# Antibody Fv variants against a bacterial DUF2635 domain-containing protein

Target, a bacterial DUF2635 domain-containing protein (residues unprefixed): MEKPKVPTFTIKPRAGIAVKDPETLEPLKKTGESKPRNTYWLRRVSDGDCTVVEPSTKQTTIKKEAKS

Starting Fv (heavy chain H:, light chain L:, each numbered sequentially): VH: EVQLVQSGAEVKKPGSSVKVSCKASGGSIKYASLSWVRQAPGQGLEWMGVIRRIYDSTNYAQKFQGRVTITADESTSTAYMELSSLRSEDTAVYYCARIERGKLIFDYWGQGTLVTVSS VL: NFMLTQPHSVSESPGKTVTISCTRSSGFFSGDPLQWYQQRPGSAPTTVIYENSKRASGVPDRFSGSIDSSSNSASLTISGLKTEDEADYYCQSFDVQTQRYVFGGGTKLTVL

Backbone model:
Amino acid sequence: MEKPKVPTFTIKPRAGIAVKDPETLEPLKKTGESKPRNTYWLRRVSDGDCTVVEPSTKQTTIKKEAKS
Amino acid sequence: EVQLVQSGAEVKKPGSSVKVSCKASGGSIKYASLSWVRQAPGQGLEWMGVIRRIYDSTNYAQKFQGRVTITADESTSTAYMELSSLRSEDTAVYYCARIERGKLIFDYWGQGTLVTVSS
Amino acid sequence: NFMLTQPHSVSESPGKTVTISCTRSSGFFSGDPLQWYQQRPGSAPTTVIYENSKRASGVPDRFSGSIDSSSNSASLTISGLKTEDEADYYCQSFDVQTQRYVFGGGTKLTVL
Repeated sequence: MEKPKVPTFTIKPRAGIAVKDPETLEPLKKTGESKPRNTYWLRRVSDGDCTVVEPSTKQTTIKKEAKS
Repeated sequence: EVQLVQSGAEVKKPGSSVKVSCKASGGSIKYASLSWVRQAPGQGLEWMGVIRRIYDSTNYAQKFQGRVTITADESTSTAYMELSSLRSEDTAVYYCARIERGKLIFDYWGQGTLVTVSS
Repeated sequence: NFMLTQPHSVSESPGKTVTISCTRSSGFFSGDPLQWYQQRPGSAPTTVIYENSKRASGVPDRFSGSIDSSSNSASLTISGLKTEDEADYYCQSFDVQTQRYVFGGGTKLTVL
């Protein structure tokens, strides 16, 4: 069965702050983890409890230029 | 009931700085985020920056980075916005606006402070 | 980063229904709740809709908000339009990547 597509983002807690997932009751990993992009997690980012972990720049663009 | 009361109107010369205050009454700002939003005459709302009081961390709009400083004083429940190197284009009404912890809306607004920058 | 685009103005007669759009340039509204504010001349903005479709306290139920995920747009709808509804309306969202707030350019509603 294919999983339904759900918007997600990777977030990590602010240093020194424990941020628990209200569904799992587990604290977020310090390095970050993928969470649904919903109002609960957005509020954590807006409050400054969490920040978004930026993904790397696109590797495909770099490979394409190298092959030219 | 929470109210945000801002300092009075100011007239400034180009090149100078202005510091506007925003005092909260009827509630603590300890767990709130305080933003500054300006509106030039006949124009729309322009977000300038925020201070998140629980951490005293700030984020500024790129346009104002380097010219704006937002601070807060919990003991007086007051936030401040200082804008330096003023130009005529900075003539605007400056609003402070509050987001309570756990929300994404500007649910309280100050009355606005007119800053006029003219020679 | 994203922008929120609104029409500059809309107009409609009393008693009719008007819709004000807000289009997000990138990303998903379903994960980034949208707010609507009303501003009358000489006054600070006040919240009318938050979290896409929830009315703020004291806002009449003739104000409603909706999201169309397929077009990545939001709408503020005012039915039974009254002359007192004449104001500027702004949409607002939060840019989670930069931790910055974003306002639309605003829409002037004229009630003829």

All structures and binding effects here were predicted by computation, not measured experimentally.

## H:Tyr55→Asn and H:Arg101→Tyr

Combining H:Tyr55→Asn with H:Arg101→Tyr gave a poorer predicted binder than the start. H:Tyr55 had rested against Arg14, Ile17, Gly48 and Asp49 and hydrogen-bonded to Asp49, while H:Arg101 had contacted Asp47 and formed a salt bridge with Asp49. The variant could not be placed reliably, so lost pairing with this acidic patch is only a possible cause.

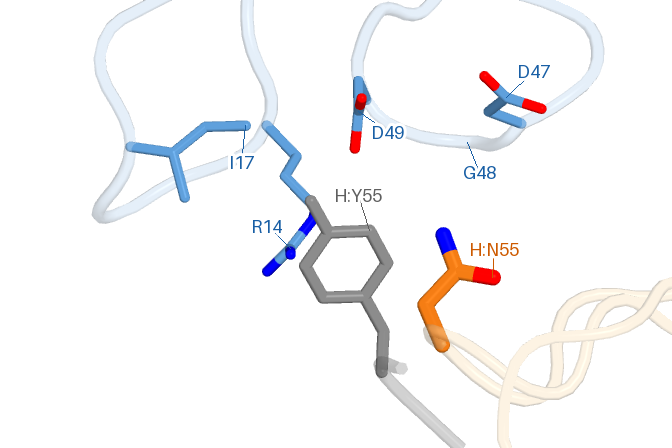
H:Tyr55→Asn near Arg14, Ile17 and Asp49, with the old side chain gray, the new one orange and target residues blue. Throughout, dashed lines are the polar contacts of just the one model drawn; only those that persist from model to model count as bonds in the text.

## L:Gln97→Tyr

L:Gln97→Tyr left predicted affinity about unchanged, and the start remained the current lead. Glutamine had grazed Val52 and Glu54, whereas tyrosine lay against Val52 and hydrogen-bonded to Arg37. The contacts do not explain why this brought no gain.

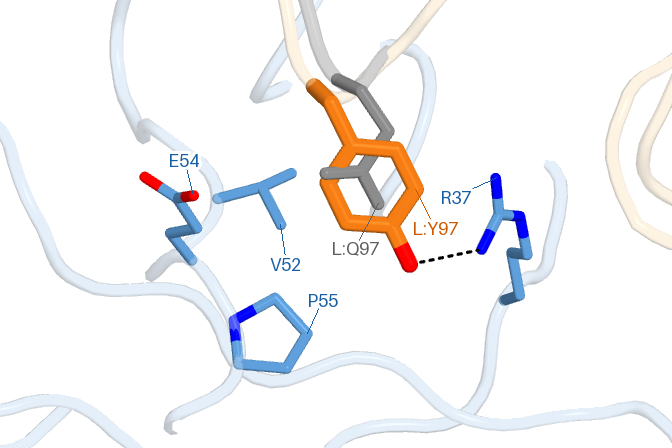
L:Gln97→Tyr beside Arg37, Val52 and Glu54.

## L:Pro33→Glu

With L:Pro33→Glu, predicted affinity rose sharply, and this variant became the current lead. Glutamate kept proline's contact with Leu42 and took over the Arg37 salt bridge from L:Asp32. Nearby, the L:Phe28 backbone gained a hydrogen bond to Arg37, and L:Ser30 met Pro7 and bonded to the Arg37 backbone. A better-seated CDR-L1 loop probably outweighed the packing lost between H:Arg52 and Ser46 and between H:Leu104 and Arg43.

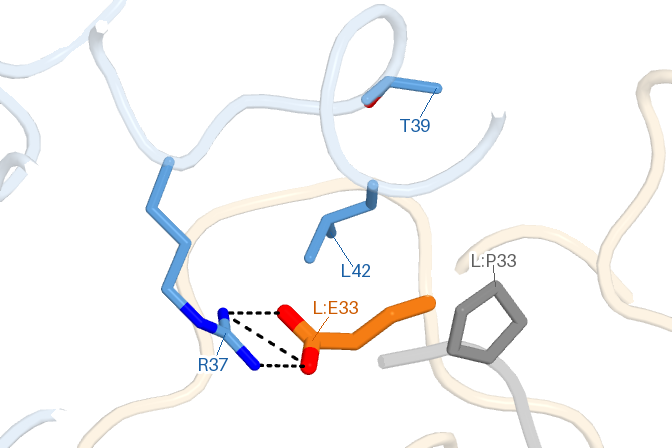
L:Pro33→Glu with Arg37, Thr39 and Leu42.

## H:Arg101→Asn and H:Leu104→Trp

The pair H:Arg101→Asn and H:Leu104→Trp was computed to be strongly unfavorable. Neutral asparagine could not reproduce arginine's salt bridge to Asp49, and tryptophan added bulk where leucine had only skimmed Leu42, Arg43 and Ser46. No dependable complex emerged, and the two effects could not be separated.

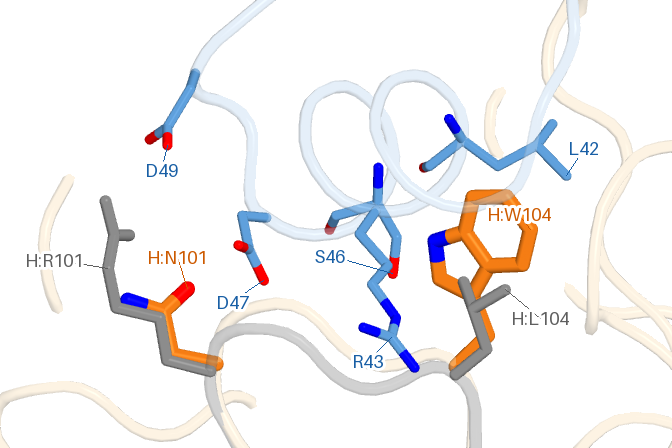
H:Arg101→Asn and H:Leu104→Trp, overlaid on the earlier pose near Leu42, Arg43, Asp47 and Asp49.

## H:Arg101→Lys and L:Phe94→Met

The modelled interaction got weaker with H:Arg101→Lys and L:Phe94→Met. Lysine preserved the positive charge but lost the Asp49 salt bridge and scarcely reached Asp47. Methionine covered Val45 and Ser46, as phenylalanine had. The lost bridge is a plausible cause, although trading a rigid ring for a flexible chain may also have mattered.

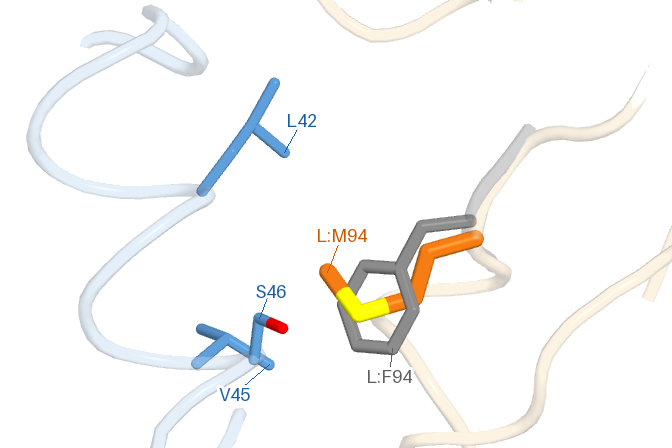
L:Phe94→Met beside Leu42, Val45 and Ser46.

## L:Glu33→Pro and L:Gln99→Tyr

L:Glu33→Pro together with L:Gln99→Tyr made a much poorer predicted binder, with no trustworthy bound structure. Proline removed the charge that had paired with Arg37, reversing a favorable replacement. L:Gln99 had leaned on Val45 and hydrogen-bonded to its backbone, but the separate effect of tyrosine there remained unknown.

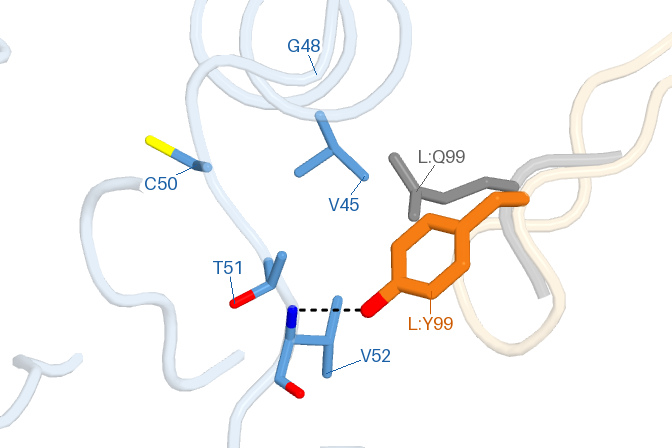
L:Gln99→Tyr near Val45, Gly48 and Cys50.

## L:Gln97→Asn

L:Gln97→Asn was computed to be roughly neutral and was not kept. Faint contacts with Val52 and Glu54 gave way to faint ones with Arg37 and Val52, suggesting that neither amide contributed much. The L:Phe28 backbone lost its hydrogen bond to Arg37 without evident cost.

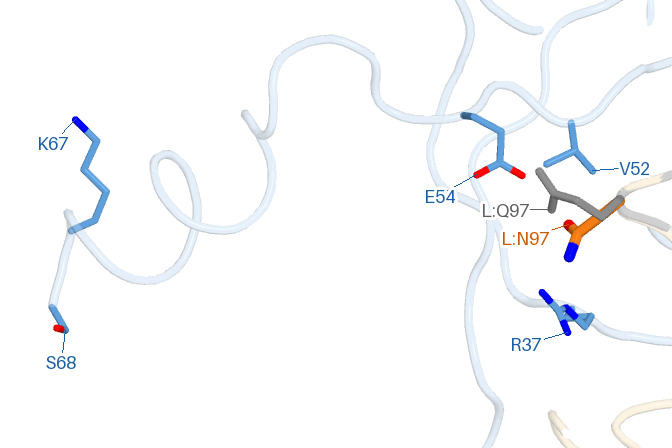
L:Gln97→Asn with Arg37, Val52 and Glu54.

## L:Glu33→Tyr

Predicted affinity fell with L:Glu33→Tyr. The ring lay across Asn38, Thr39 and Leu42 and hydrogen-bonded to Thr39, and H:Leu104 gained packing. However, the Arg37 salt bridge passed back to L:Asp32, and L:Phe28 and L:Ser30 lost their hydrogen bonds to Arg37. That polar network appeared to be worth more than the added surface contact.

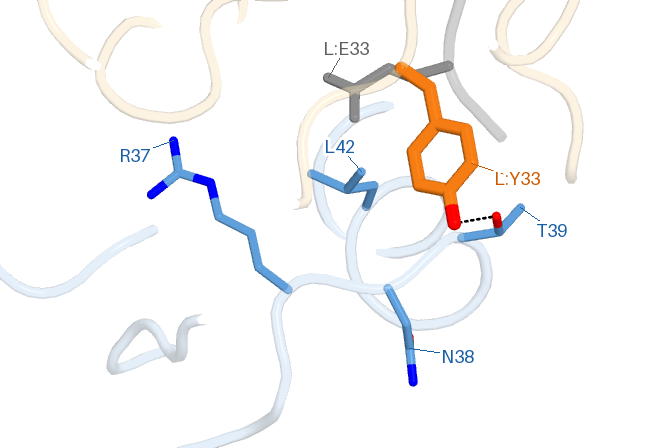
L:Glu33→Tyr among Arg37, Asn38, Thr39 and Leu42.

## H:Lys103→Gly and L:Glu33→Tyr

Pairing H:Lys103→Gly with L:Glu33→Tyr made the modelled interaction far weaker and left the binding geometry uncertain. The drop exceeded that for tyrosine alone, pointing to an added cost from glycine. Since H:Lys103 had only brushed Ser46 and Asp47, the cause may have been a more flexible CDR-H3 loop.

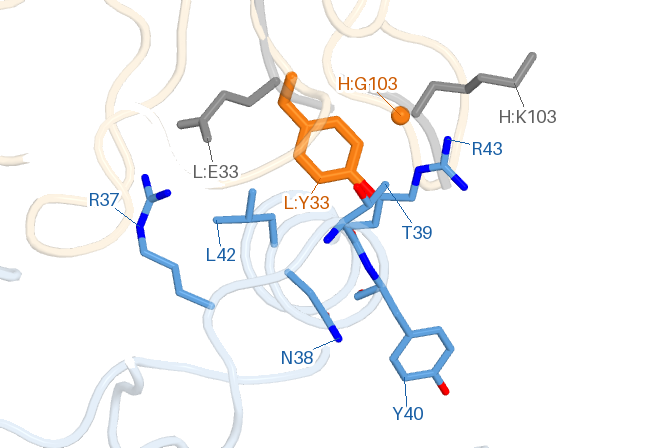
H:Lys103→Gly and L:Glu33→Tyr, superimposed on the earlier pose near Arg37, Thr39, Leu42 and Arg43.

## H:Leu104→Val and L:Ser30→Thr

Predicted affinity fell steeply with H:Leu104→Val and L:Ser30→Thr. Leucine had made only marginal contacts, but serine had fitted against Pro7 and Arg37, hydrogen-bonding to both the backbone and side chain of Arg37. Threonine's extra methyl group might have crowded that site, though without a reliable structure neither replacement could be singled out.

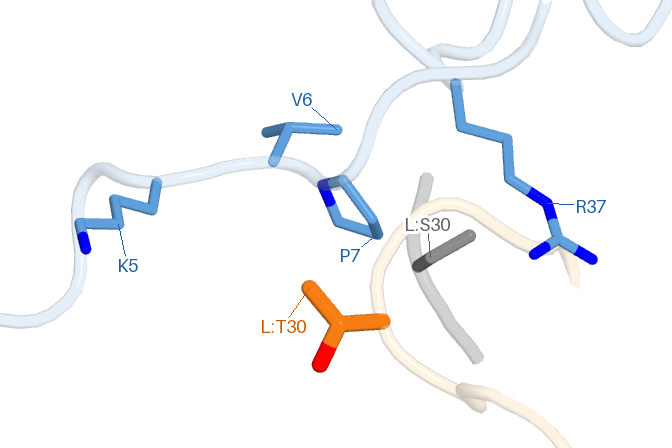
L:Ser30→Thr beside Val6, Pro7 and Arg37.

## L:Ser30→Gly

L:Ser30→Gly was computed to be unfavorable. Glycine lost serine's hydrogen bonds and Pro7 packing, and hardly met Arg37. The neighboring acids also changed partners: L:Asp32 left Thr39 for Arg37, and L:Glu33 turned from Arg37 to Arg43. The small hydroxyl side chain thus seemed to help organize the loop.

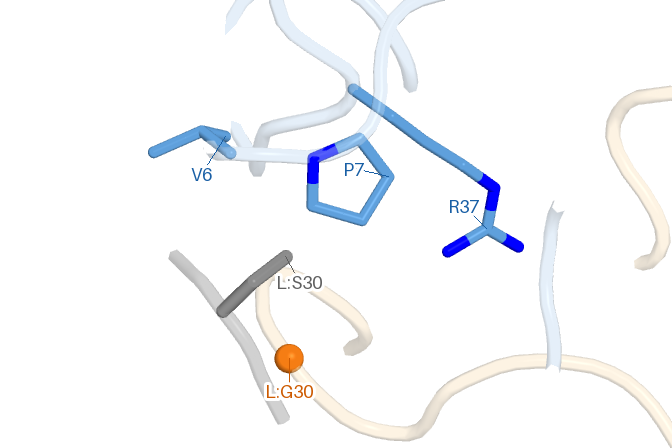
L:Ser30→Gly with Val6, Pro7 and Arg37.

## H:Tyr55→Phe

H:Tyr55→Phe produced a poorer predicted binder. Phenylalanine still rested on Arg14, Ile17 and Gly48 and touched Asp49, but could not hydrogen-bond to it. Because only the hydroxyl was removed, its bond to the carboxylate was the likely advantage of tyrosine.

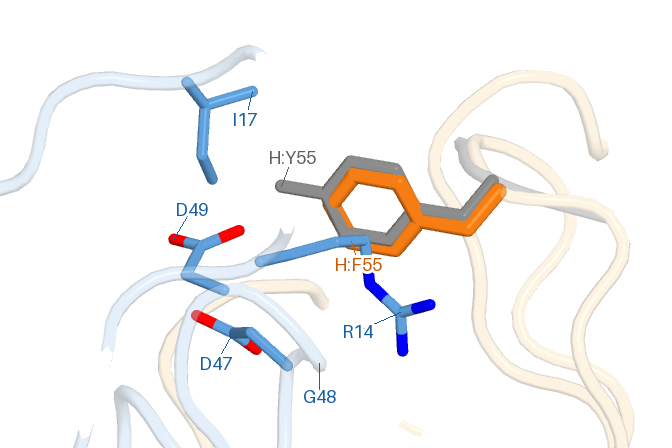
H:Tyr55→Phe near Arg14, Ile17 and Asp49, with the old binder overlaid on the new pose.

## L:Val96→Tyr

The modelled interaction became much weaker after L:Val96→Tyr. Valine had nestled into the hydrophobic patch formed by Phe9, Val45 and Val52. A long ring with a polar tip may have fitted poorly there, but no credible placement was obtained to confirm this.

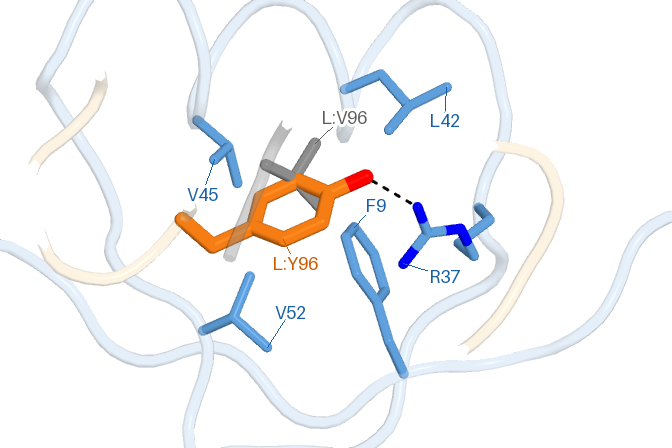
L:Val96→Tyr among Phe9, Leu42, Val45 and Val52.

## L:Phe94→His and L:Val96→Trp

With L:Phe94→His and L:Val96→Trp, predicted affinity fell. Histidine retained only the Ser46 contact, while tryptophan kept Phe9 and Val52 and extended to Arg37 and Leu42. Both positions let go of Val45, and L:Glu33 lost its Arg37 salt bridge and Leu42 contact. Poorer coverage of Val45 or crowding near Arg37 could account for the result.

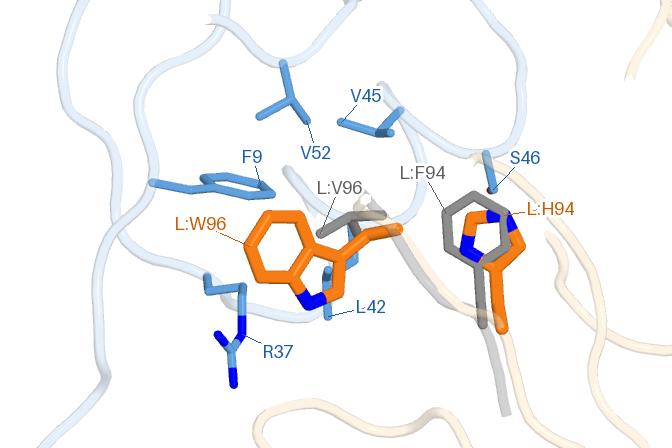
L:Phe94→His and L:Val96→Trp with Phe9, Arg37, Val45 and Ser46.

## H:Lys103→His and H:Leu104→Tyr

Together, H:Lys103→His and H:Leu104→Tyr were computed to be highly unfavorable. Both original residues had only glanced off the target helix spanning Leu42 to Asp47, and the variant's position on the target was unresolved. These light contacts do not explain so large a loss.

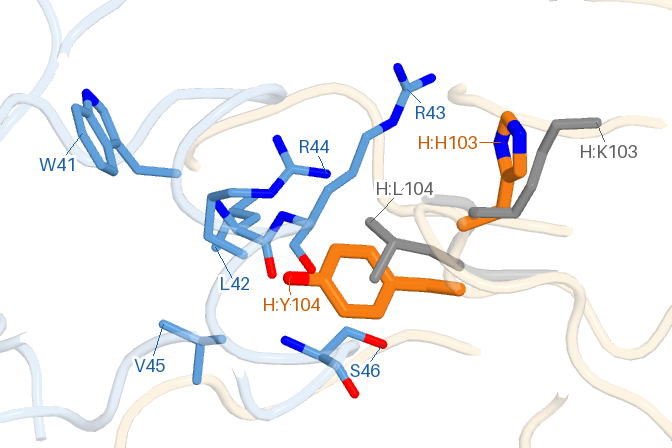
H:Lys103→His and H:Leu104→Tyr, placed on the earlier pose beside Leu42, Arg43 and Ser46.

## H:Leu104→Trp and L:Gln97→Tyr

H:Leu104→Trp with L:Gln97→Tyr gave a better predicted binder, which became the current lead. Both positions went from glancing contact to packing: tryptophan against Thr39, Leu42 and Arg43, and tyrosine against Val52 and Ile62. This apparently outweighed L:Glu33 leaving Leu42 and L:Gln99 releasing Val45. Tyrosine alone had been neutral, but in a different background, so the gain could not be assigned to tryptophan.

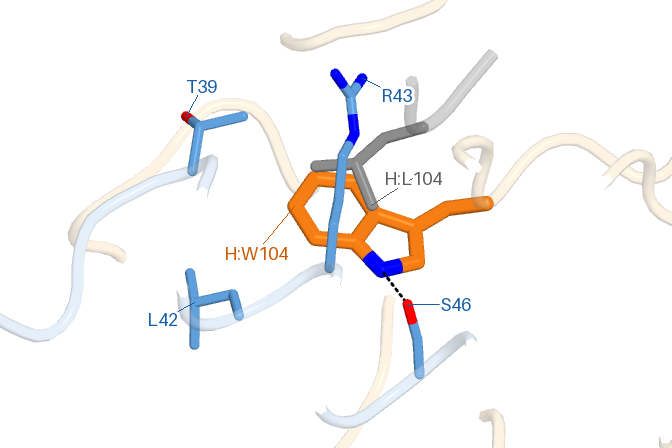
H:Leu104→Trp beside Thr39, Leu42 and Arg43.

## H:Ser33→Lys and H:Trp104→Leu

The modelled interaction got stronger with H:Ser33→Lys and H:Trp104→Leu, and both were kept. Serine had made no lasting target contact, whereas the longer, positive lysine hydrogen-bonded to Ser46 and lay against Asp47, forming a salt bridge. Leucine gave up tryptophan's packing and merely grazed Ser46. Elsewhere, H:Arg52 regained Ser46, L:Glu33 regained Leu42, and L:Tyr97 hydrogen-bonded to Arg37. The new charge pair is a plausible contributor, though it was never examined alone.

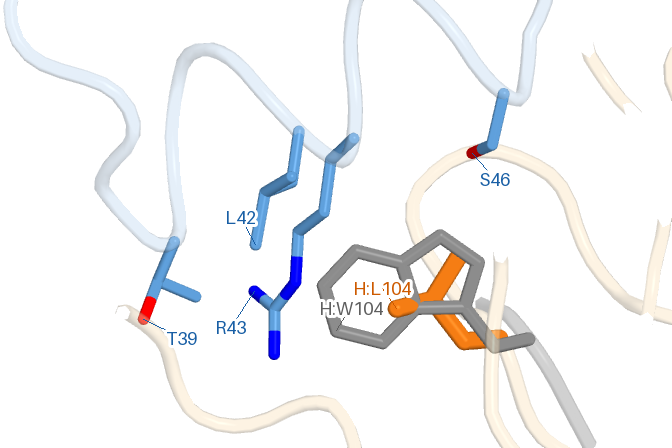
H:Trp104→Leu beside Leu42, Arg43 and Ser46.

## The resulting design

This last variant was the best overall and a far better predicted binder than the start, with a confidently modelled interface. It carried H:Ser33→Lys, L:Pro33→Glu and L:Gln97→Tyr.

Final Fv: VH: EVQLVQSGAEVKKPGSSVKVSCKASGGSIKYAKLSWVRQAPGQGLEWMGVIRRIYDSTNYAQKFQGRVTITADESTSTAYMELSSLRSEDTAVYYCARIERGKLIFDYWGQGTLVTVSS VL: NFMLTQPHSVSESPGKTVTISCTRSSGFFSGDELQWYQQRPGSAPTTVIYENSKRASGVPDRFSGSIDSSSNSASLTISGLKTEDEADYYCQSFDVYTQRYVFGGGTKLTVL

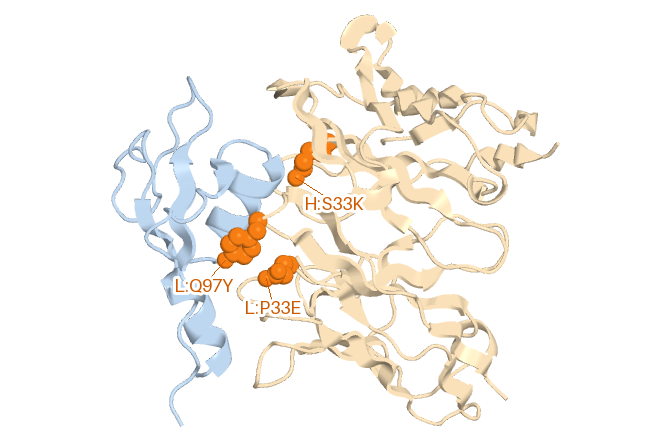
The whole final complex, with the target pale blue, the binder pale orange and side chains differing from the start as orange spheres.

## What the predictions favored

Around Arg37, the predictions favored a polar CDR-L1, with L:Ser30 and the L:Phe28 backbone supplying hydrogen bonds and L:Asp32 holding Thr39. L:Glu33 was preferred to proline or tyrosine. Its salt bridge was absent from the final model, so its value may lie partly in shaping the loop.

The hydrophobic surface of Phe9, Leu42, Val45 and Val52 suited compact L:Val96 and aromatic L:Phe94, flanked by L:Tyr97 and by L:Gln99, which again bonded to the Val45 backbone in the final model.

Around Ser46, Asp47 and Asp49, positive charges and hydrogen-bond donors were favored: H:Lys33, H:Arg52 and the hydroxyl of H:Tyr55. L:Glu51 paired with Arg43, H:Ser57 bonded to Arg14, and the H:Gly102 backbone engaged Arg43 and Asp47. H:Arg101 was not among the final contacts, yet every variant replacing it fared worse, always alongside a second replacement.

The predictions argued against removing the hydroxyl of L:Ser30 or H:Tyr55 and against large aromatics in place of L:Val96. Added packing tended not to pay when it disturbed the hydrogen bonds around Arg37.